# Designing a Minibinder for an Sm Domain Surface

An exposed strand edge offers a binder backbone hydrogen bonds, but the side chains around it are mixed: greasy patches sit beside arginines, acids and polar groups. A good partner must cover the first without stranding or repelling the second. The target here is an Sm domain-containing protein from Euryarchaeota, and the binder is a 68-residue minibinder of helices and strands.

Target sequence: MVSSIVLPIKKVNSLVDSKISVEIKDEGRRFEGRLVAVDEYLNLHLEEAIEVSETARRNLGTVVIRGNNILSISPIN

Starting binder sequence: DYVVIPENMSAREMFELLMENPGKIFVIPGRINKTITEEEKEELRREYGGLPEAERSLSILLLILKLQ

Folding the sequences together gives this model.
């Protein structure tokens, strides 16, 4: 059995109200936004979200990212 | 690759949209000003409880509705 390694839920809860960077498993796509809420499945509610690619930054606004799609979560200064 | 949740969608419709799109990122186009009762949650659990994505989709729905 292979499981994804992500931050513990406790650590992620400490990031609520902070800007974070989220990398998802789908082609390494990355999102930046303010974490507003997280649930027990590590689903994330982001506000002011921007999708970041090599060529563009795309304003998405409010998004929800499923926990099982997450590769990494990092705080942004 | 995104699914945009329509502003006028009911809680049940949003739940079904989540169930139908298990690998998608959801964009919320603004404030969703809806609530779901405990009775409605239990109804969804009974109706869809045999499906593997039901609890995860309900959790996402609550996350969306809770932070309006």

On the target, V64 and T62 lie on the strand edge. F31, L60, A37 and V38 are nonpolar, R29, R58 and R66 are positive, and D39 and E51 are negative. In the starting model, binder strand residues F26 and I28 pair through their backbones with target V64 and T62. Binder Y2 rests on target F31 and L60, while binder helix 3 lays R56, S59, I60 and L63 across target Y41, N43 and their neighbors.

Structures and outcomes alike are computed; no experiment has yet tested any of these effects. Each candidate is compared with the baseline, the best design so far.

## 1. Candidate 1: G23D

The mutation G23D falls in the binder loop before strand 2. G23 makes only slight contact with target R66 and N69.

The candidate is expected to be a stronger binder, so D23 joins the baseline. The new side chain still only grazes target N69, and its contact with R66 is gone. The contacts therefore don't explain the gain.

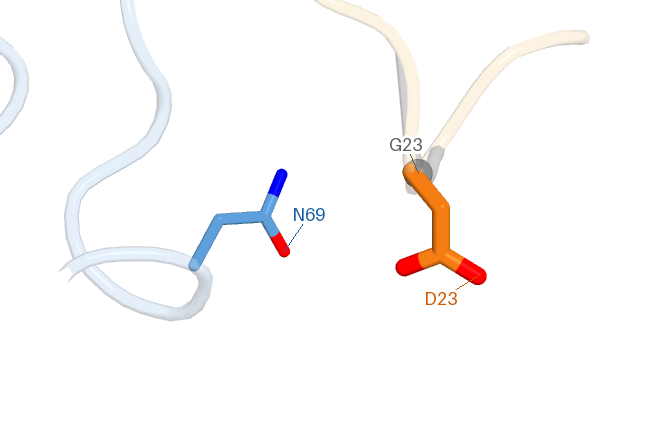
Close-up of G23D, with the old side chain in gray, the new one in orange and target N69 in blue. In every panel, a dashed line is a polar contact in that particular model; only those that persist from model to model count as bonds in the text.

## 2. Candidate 2: E55V

E55, on binder helix 3, lightly touches target Y41. The mutation E55V swaps an acid for a small nonpolar side chain.

Predicted affinity is essentially unchanged, and the baseline stays as it is. V55 now lies against target Y41, and nearby binder E53 forms a salt bridge with target R66. Both look favorable on paper, yet the model sees no net benefit, and the contacts don't say why.

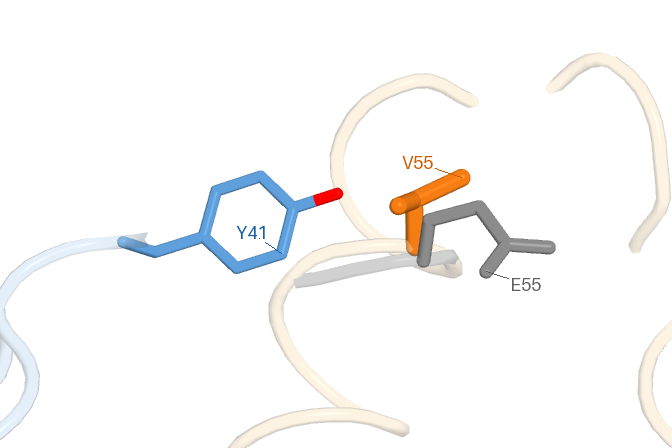
Close-up of E55V, with target Y41.

## 3. Candidate 3: K24Q

K24 is next to D23 in the binder loop and has marginal contact with target R66 and N69. K24Q removes its positive charge but keeps a polar side chain.

This candidate is less likely to bind, by the model, and is not carried forward. Q24 grazes the same two target residues. Elsewhere, binder Y2 gains target F31 and E51 but gives up R58, D23 gains a backbone hydrogen bond to target N69, and I25 leaves target I65. This mixed exchange doesn't account for the decline.

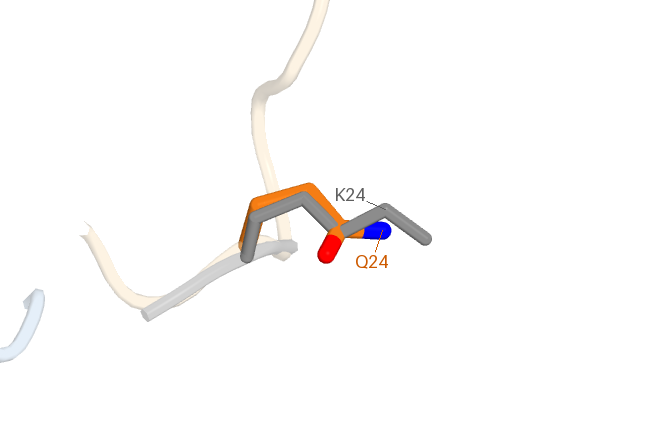
Close-up of K24Q; no target residue is close enough to be drawn.

## 4. Candidate 4: I28H

I28 sits in binder strand 2, where its backbone pairs with target T62 and its side chain covers the same residue. I28H puts a polar ring in place of a greasy chain.

The model calls it a draw, so I28 stays in the baseline. H28 keeps the backbone pairing and the contact with T62, and adds a hydrogen bond and packing to target H45. Binder L67, however, loses its own place against H45. Probably the polar gain and the nonpolar loss roughly cancel.

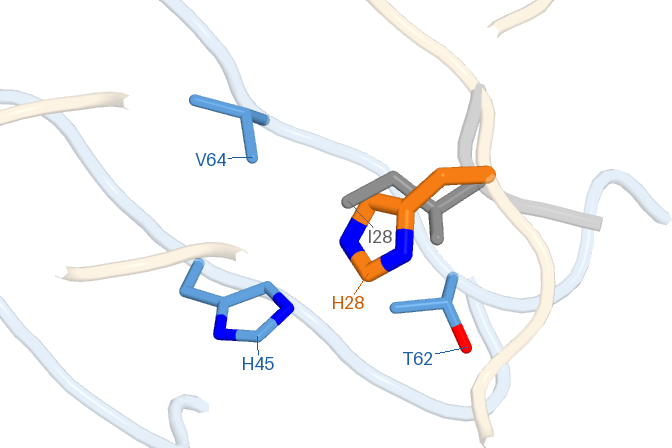
Close-up of I28H, with target H45, T62 and V64.

## 5. Candidate 5: S57W

S57, on binder helix 3, has only a glancing contact with target R66. S57W replaces a small polar residue with a large aromatic one.

Expected affinity holds level, and the baseline is kept. For all its size, W57 touches target R66 no more firmly than serine did. The likely reading is that the added bulk finds little surface to cover here, but does no harm either.

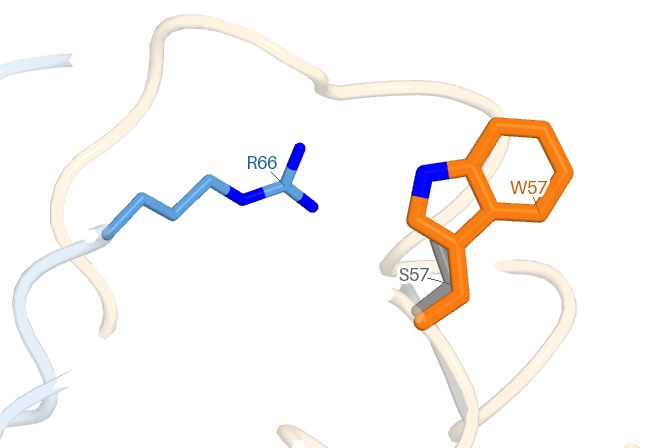
Close-up of S57W, with target R66.

## 6. Candidate 6: K24Q, R56Y, S57W

Three mutations arrive together. In the baseline, K24 and S57 touch the target only lightly, while R56, on helix 3, lies against target Y41.

The combination is expected to reduce affinity sharply, and it is dropped. The model can't settle on a placement, so there are no new contacts to interpret. On the same baseline, S57W alone was neutral and K24Q alone was a plain loss. R56Y is the untested ingredient, but this trial can't separate its effect from a clash between the changes.

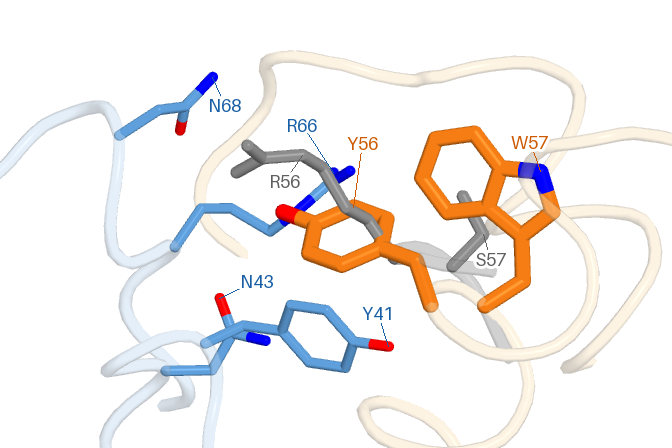
Close-up of R56Y and S57W, with target Y41, N43, R66 and N68.

## 7. Candidate 7: Y2R, I60D, L67Y

Binder Y2 covers target R58 and L60, I60 covers N43 and R66, and L67, near the end of the chain, rests on H45. These mutations bring in a positive charge, a negative charge and an aromatic ring.

By the model, the candidate is a weaker binder, and the baseline stands. R2 forms a salt bridge with target E51, but sits near the like charge of R58 and no longer covers L60. D60 pairs with target R66, and Y67 spreads over V36, A37 and H45. Meanwhile, the backbones of binder N21 and P22 lose their hydrogen bonds to R66. Repulsion between R2 and R58 may contribute, though no single mutation can be blamed.

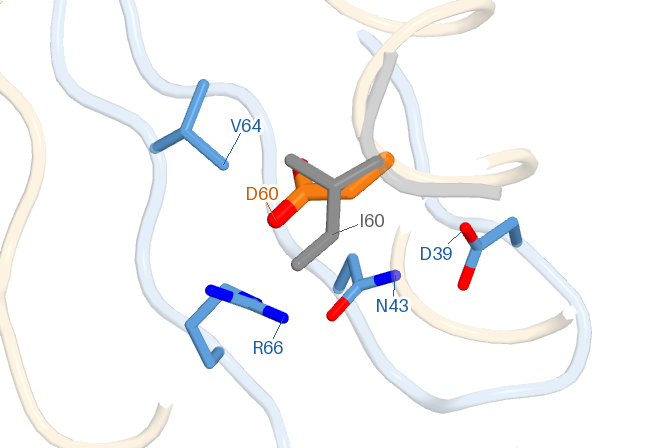
Close-up of I60D, with target D39, N43, V64 and R66.

## 8. Candidate 8: D1E, L18K, I60L

Binder D1 forms a salt bridge with target R29 despite the nearby like charge of D26. L18 gives a backbone hydrogen bond to target R66, and I60 packs beside N43 and R66. The mutations lengthen an acid, add a positive charge and reshape a nonpolar side chain.

The predicted loss of affinity is large, and nothing is carried forward. With no reliable placement, the new contacts can't be read. K18 would bring positive charge toward target R66, a plausible problem, but the trial doesn't isolate it.

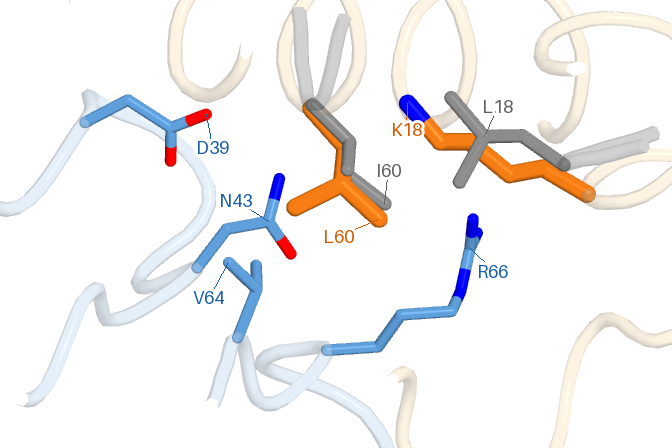
Close-up of I60L and L18K, with target D39, N43, V64 and R66.

## 9. Candidate 9: F26H, I60L, L63Q

F26 pairs through its backbone with target V64. I60 covers target N43 and R66, and L63 covers A37, N43 and H45. Two of the three mutations make the binder surface more polar.

The set is expected to weaken binding, so the baseline remains. H26 keeps its pairing, packs on V64 and hydrogen-bonds to R66, while L60 adds V64 to its contacts. Q63 hydrogen-bonds to target D39 and to the backbone of N43, but leaves A37 and H45. Losing nonpolar cover at position 63 may outweigh the new polar contacts, though the three changes can't be told apart.

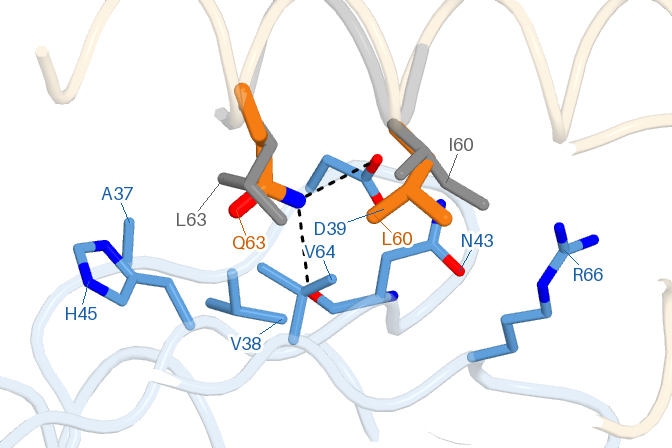
Close-up of L63Q and I60L, with target A37, V38, D39, N43, H45, V64 and R66.

## 10. Candidate 10: L63M

Here position 63 changes alone. L63 rests on target A37, N43 and H45, and L63M keeps the side chain nonpolar while making it unbranched.

The model expects this mutation to enhance affinity, and M63 joins D23 in the baseline. M63 reaches target V38, D39, N43, H45 and V64, though it gives up A37. Binder I28 also gains contact with V63 and V64. A longer nonpolar side chain probably suits this mixed surface because it covers more of it.

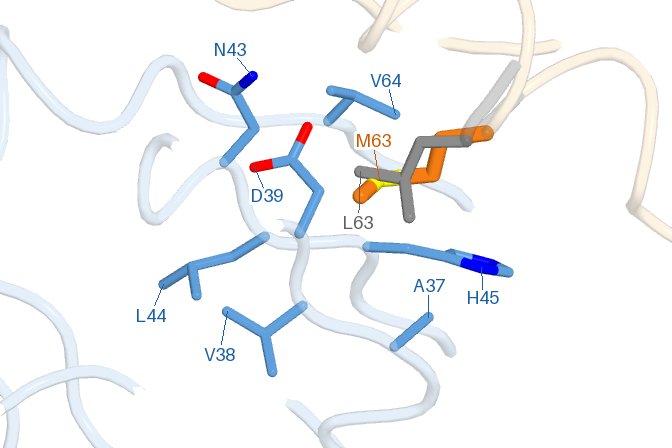
Close-up of L63M, with target A37, V38, D39, N43, L44, H45 and V64.

## 11. Candidate 11: K24A

K24 still has only faint contact with target R66 and N69. K24A cuts the side chain back to a small nonpolar stub.

Predicted binding barely moves, and K24 is retained. A24 loses the touch on R66 and keeps the one on N69, so there was probably little contact to lose. Since K24Q fared worse on the earlier baseline, losing the positive charge is not enough to explain that result.

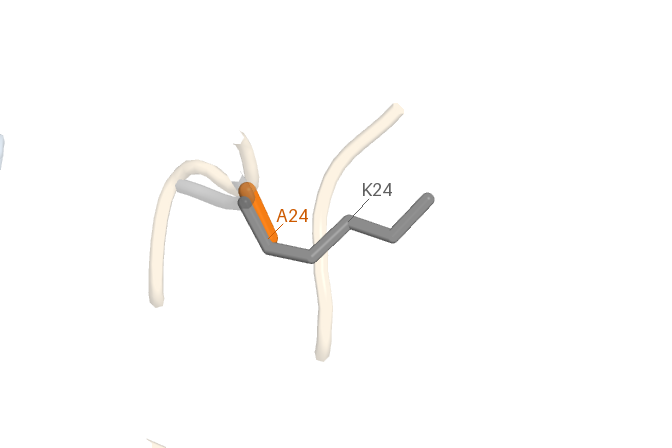
Close-up of K24A; no target residue is close enough to be drawn.

## 12. Candidate 12: D23G

D23G reverses the first mutation, now with M63 present. D23 only brushes target N69.

The two versions are expected to bind about equally well, and D23 stays. G23 brushes N69 just as lightly, which fits the small difference. The benefit first seen for D23 is therefore uncertain and may depend on the rest of the design.

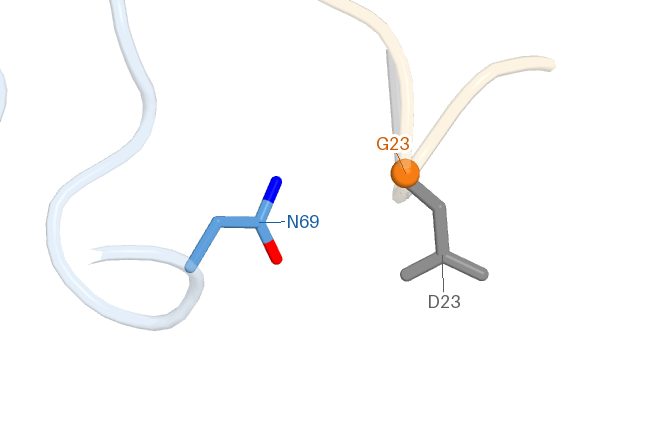
Close-up of D23G, with target N69.

## 13. Candidate 13: R56M, S59N, M63Y

All three mutations are on binder helix 3. R56 lies against target Y41, S59 touches Y41 and hydrogen-bonds to D39, and M63 covers V38, D39, N43, H45 and V64.

The candidate is much less likely to bind, by the model, and the baseline is unchanged. No dependable placement emerges, so the replacement contacts are unknown. Y63's rigid ring may fit poorly where methionine could adapt, but R56M and S59N are equally open to suspicion.

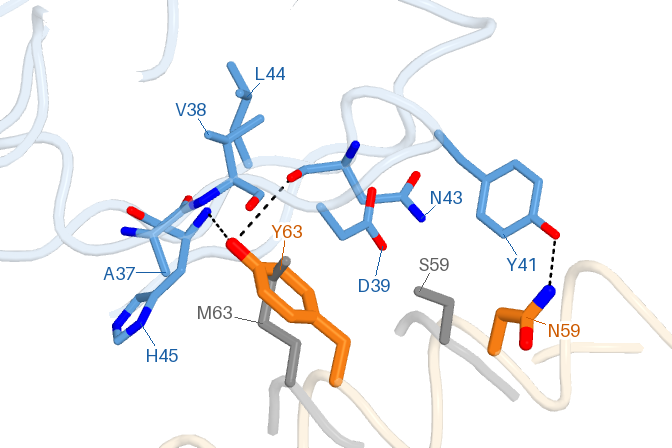
Close-up of M63Y and S59N, with target A37, V38, D39, Y41, N43, L44 and H45.

## 14. Candidate 14: S57R

S57 again changes alone. It sits lightly beside target R66, and S57R gives it a long, positively charged side chain.

Predicted affinity falls steeply, and S57 is kept. The model finds no trustworthy placement to inspect. Like charges near each other, R57 and target R66, are the likely cause, which fits the neutral result for uncharged W57.

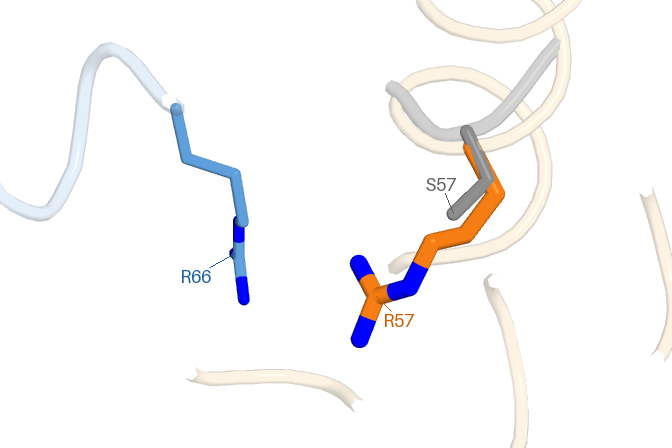
Close-up of S57R, with target R66.

## 15. Candidate 15: D1S, Y2M, I28A

D1 forms a salt bridge with target R29, Y2 covers R58 and L60, and I28 pairs with T62 while packing on T62, V63 and V64. The mutations remove a charge, an aromatic ring and much of a nonpolar side chain.

This is expected to be a weaker binder, and the baseline holds. S1 only skims R29, M2 keeps L60 but not R58, and A28 retains just its backbone pairing. Binder L67 picks up T62. The combined loss of charge pairing and nonpolar cover probably matters, but the shares are unknown.

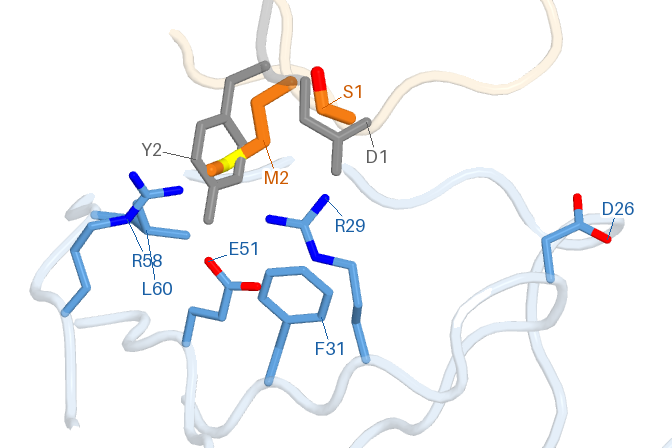
Close-up of Y2M and D1S, with target D26, R29, F31, E51, R58 and L60.

## 16. Candidate 16: Y2W, P22N, D23S

Y2 covers target R58 and L60, the backbone of P22 hydrogen-bonds to R66, and D23 grazes N69. Y2W keeps an aromatic ring but enlarges it, while the other two mutations alter the loop.

By the model, these changes reduce affinity, and none is adopted. W2 keeps L60 but loses R58. N22 preserves the backbone hydrogen bond to R66, and S23 gains one to N69. The poorer cover from W2 is a possible cause, not an isolated one.

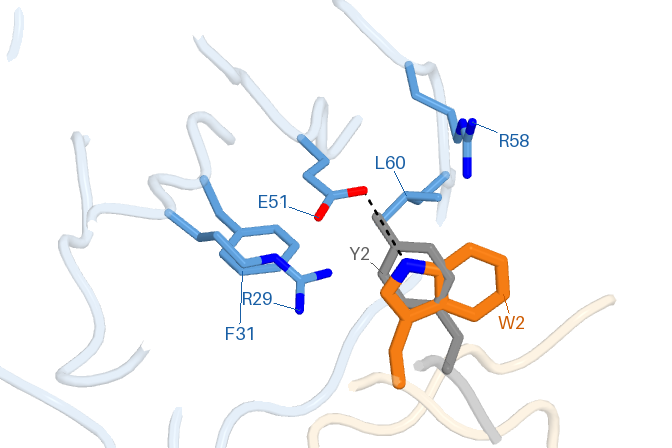
Close-up of Y2W, with target R29, F31, E51, R58 and L60.

## 17. Candidate 17: A11I, F26L, K41M

A11 and K41, on binder helices 1 and 2, have no steady contact with the target. F26 pairs with target V64 through its backbone and lays its ring on R66.

The model rates this a stronger binder, and all three mutations enter the baseline. I11 and M41 still don't touch the target. L26 keeps the pairing and now packs on V64, while the backbones of D23 and K24 gain hydrogen bonds to N69 and R66. M63 regains A37, although I25 and I28 lose some nonpolar contacts. Matching nonpolar L26 to nonpolar V64 may help, but the benefit belongs to the set.

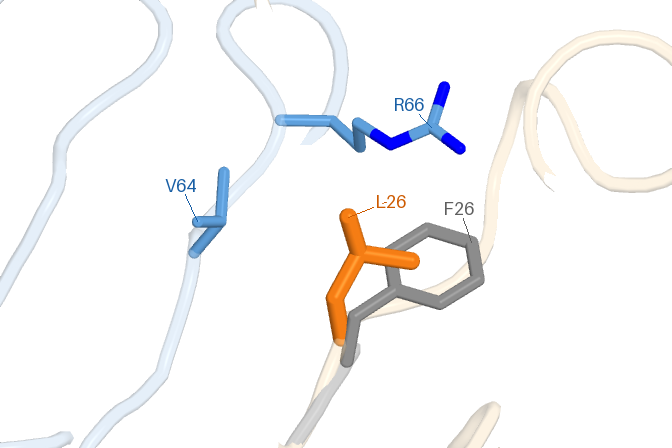
Close-up of F26L, with target V64 and R66.

## 18. Candidate 18: K24A, E38R, R56D

K24 now offers a backbone hydrogen bond to target R66, E38 touches nothing on the target, and R56 lies against Y41. The mutations remove one charge and reverse two.

A much weaker binder is expected, and the baseline survives. The binder shifts on the target, none of the three new residues keeps a steady contact, and P22 also loses its hydrogen bond to R66. Losing R56's contact with Y41 may contribute, but the trial doesn't isolate it.

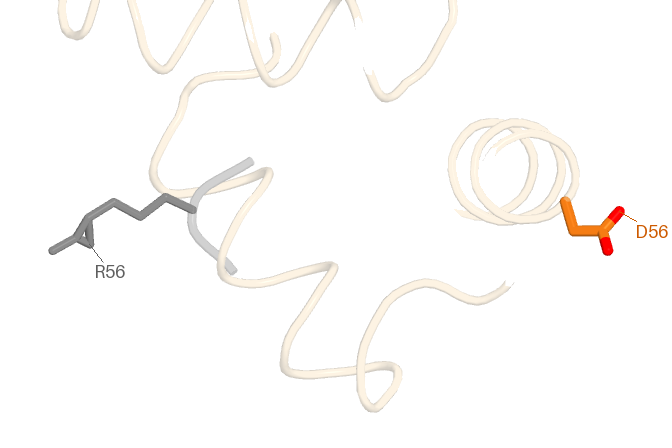
Close-up of R56D, with the old binder laid onto the new pose; no target residue is close enough to be drawn.

## The final design

The best design carries G23D, L63M, A11I, F26L and K41M, and is predicted to bind far more strongly than the start.

Final binder sequence: DYVVIPENMSIREMFELLMENPDKILVIPGRINKTITEEEMEELRREYGGLPEAERSLSILLMILKLQ

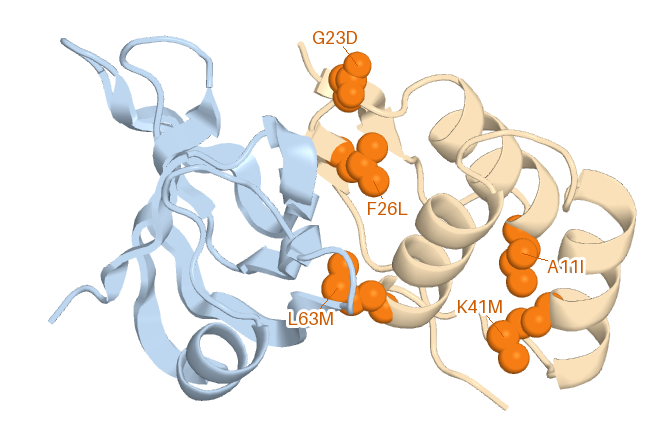
The whole final complex, with the target in pale blue, the binder in pale orange and the side chains that differ from the start as orange spheres.

## What this target wants from a binder

The predictions favor a nonpolar strand set against the target's edge. Positions 26 and 28 pair with V64 and T62 through their backbones. Leucine at 26 belongs to a successful set, and isoleucine at 28 is a sound choice, though histidine there was neutral.

On helix 3, position 63 has the clearest lesson: a long, flexible, nonpolar methionine is favored over leucine. Glutamine and tyrosine there appeared only in sets that lost. Isoleucine at 60 and arginine at 56 are worth keeping, since every set that changed them did worse, but neither was tested alone. The same caution applies to tyrosine at 2, which touches both nonpolar and charged target residues; arginine, methionine and tryptophan all came in weaker sets.

Near target R66, avoid adding positive charge at position 57, where serine and tryptophan are tolerated but arginine is strongly disfavored. In the loop, aspartate at 23 is reasonable but not clearly essential. Lysine at 24 is a safe choice: glutamine did worse, while alanine alone was neutral. Finally, a new contact is not a gain in itself, because several candidates added hydrogen bonds or salt bridges and were still predicted to bind less well.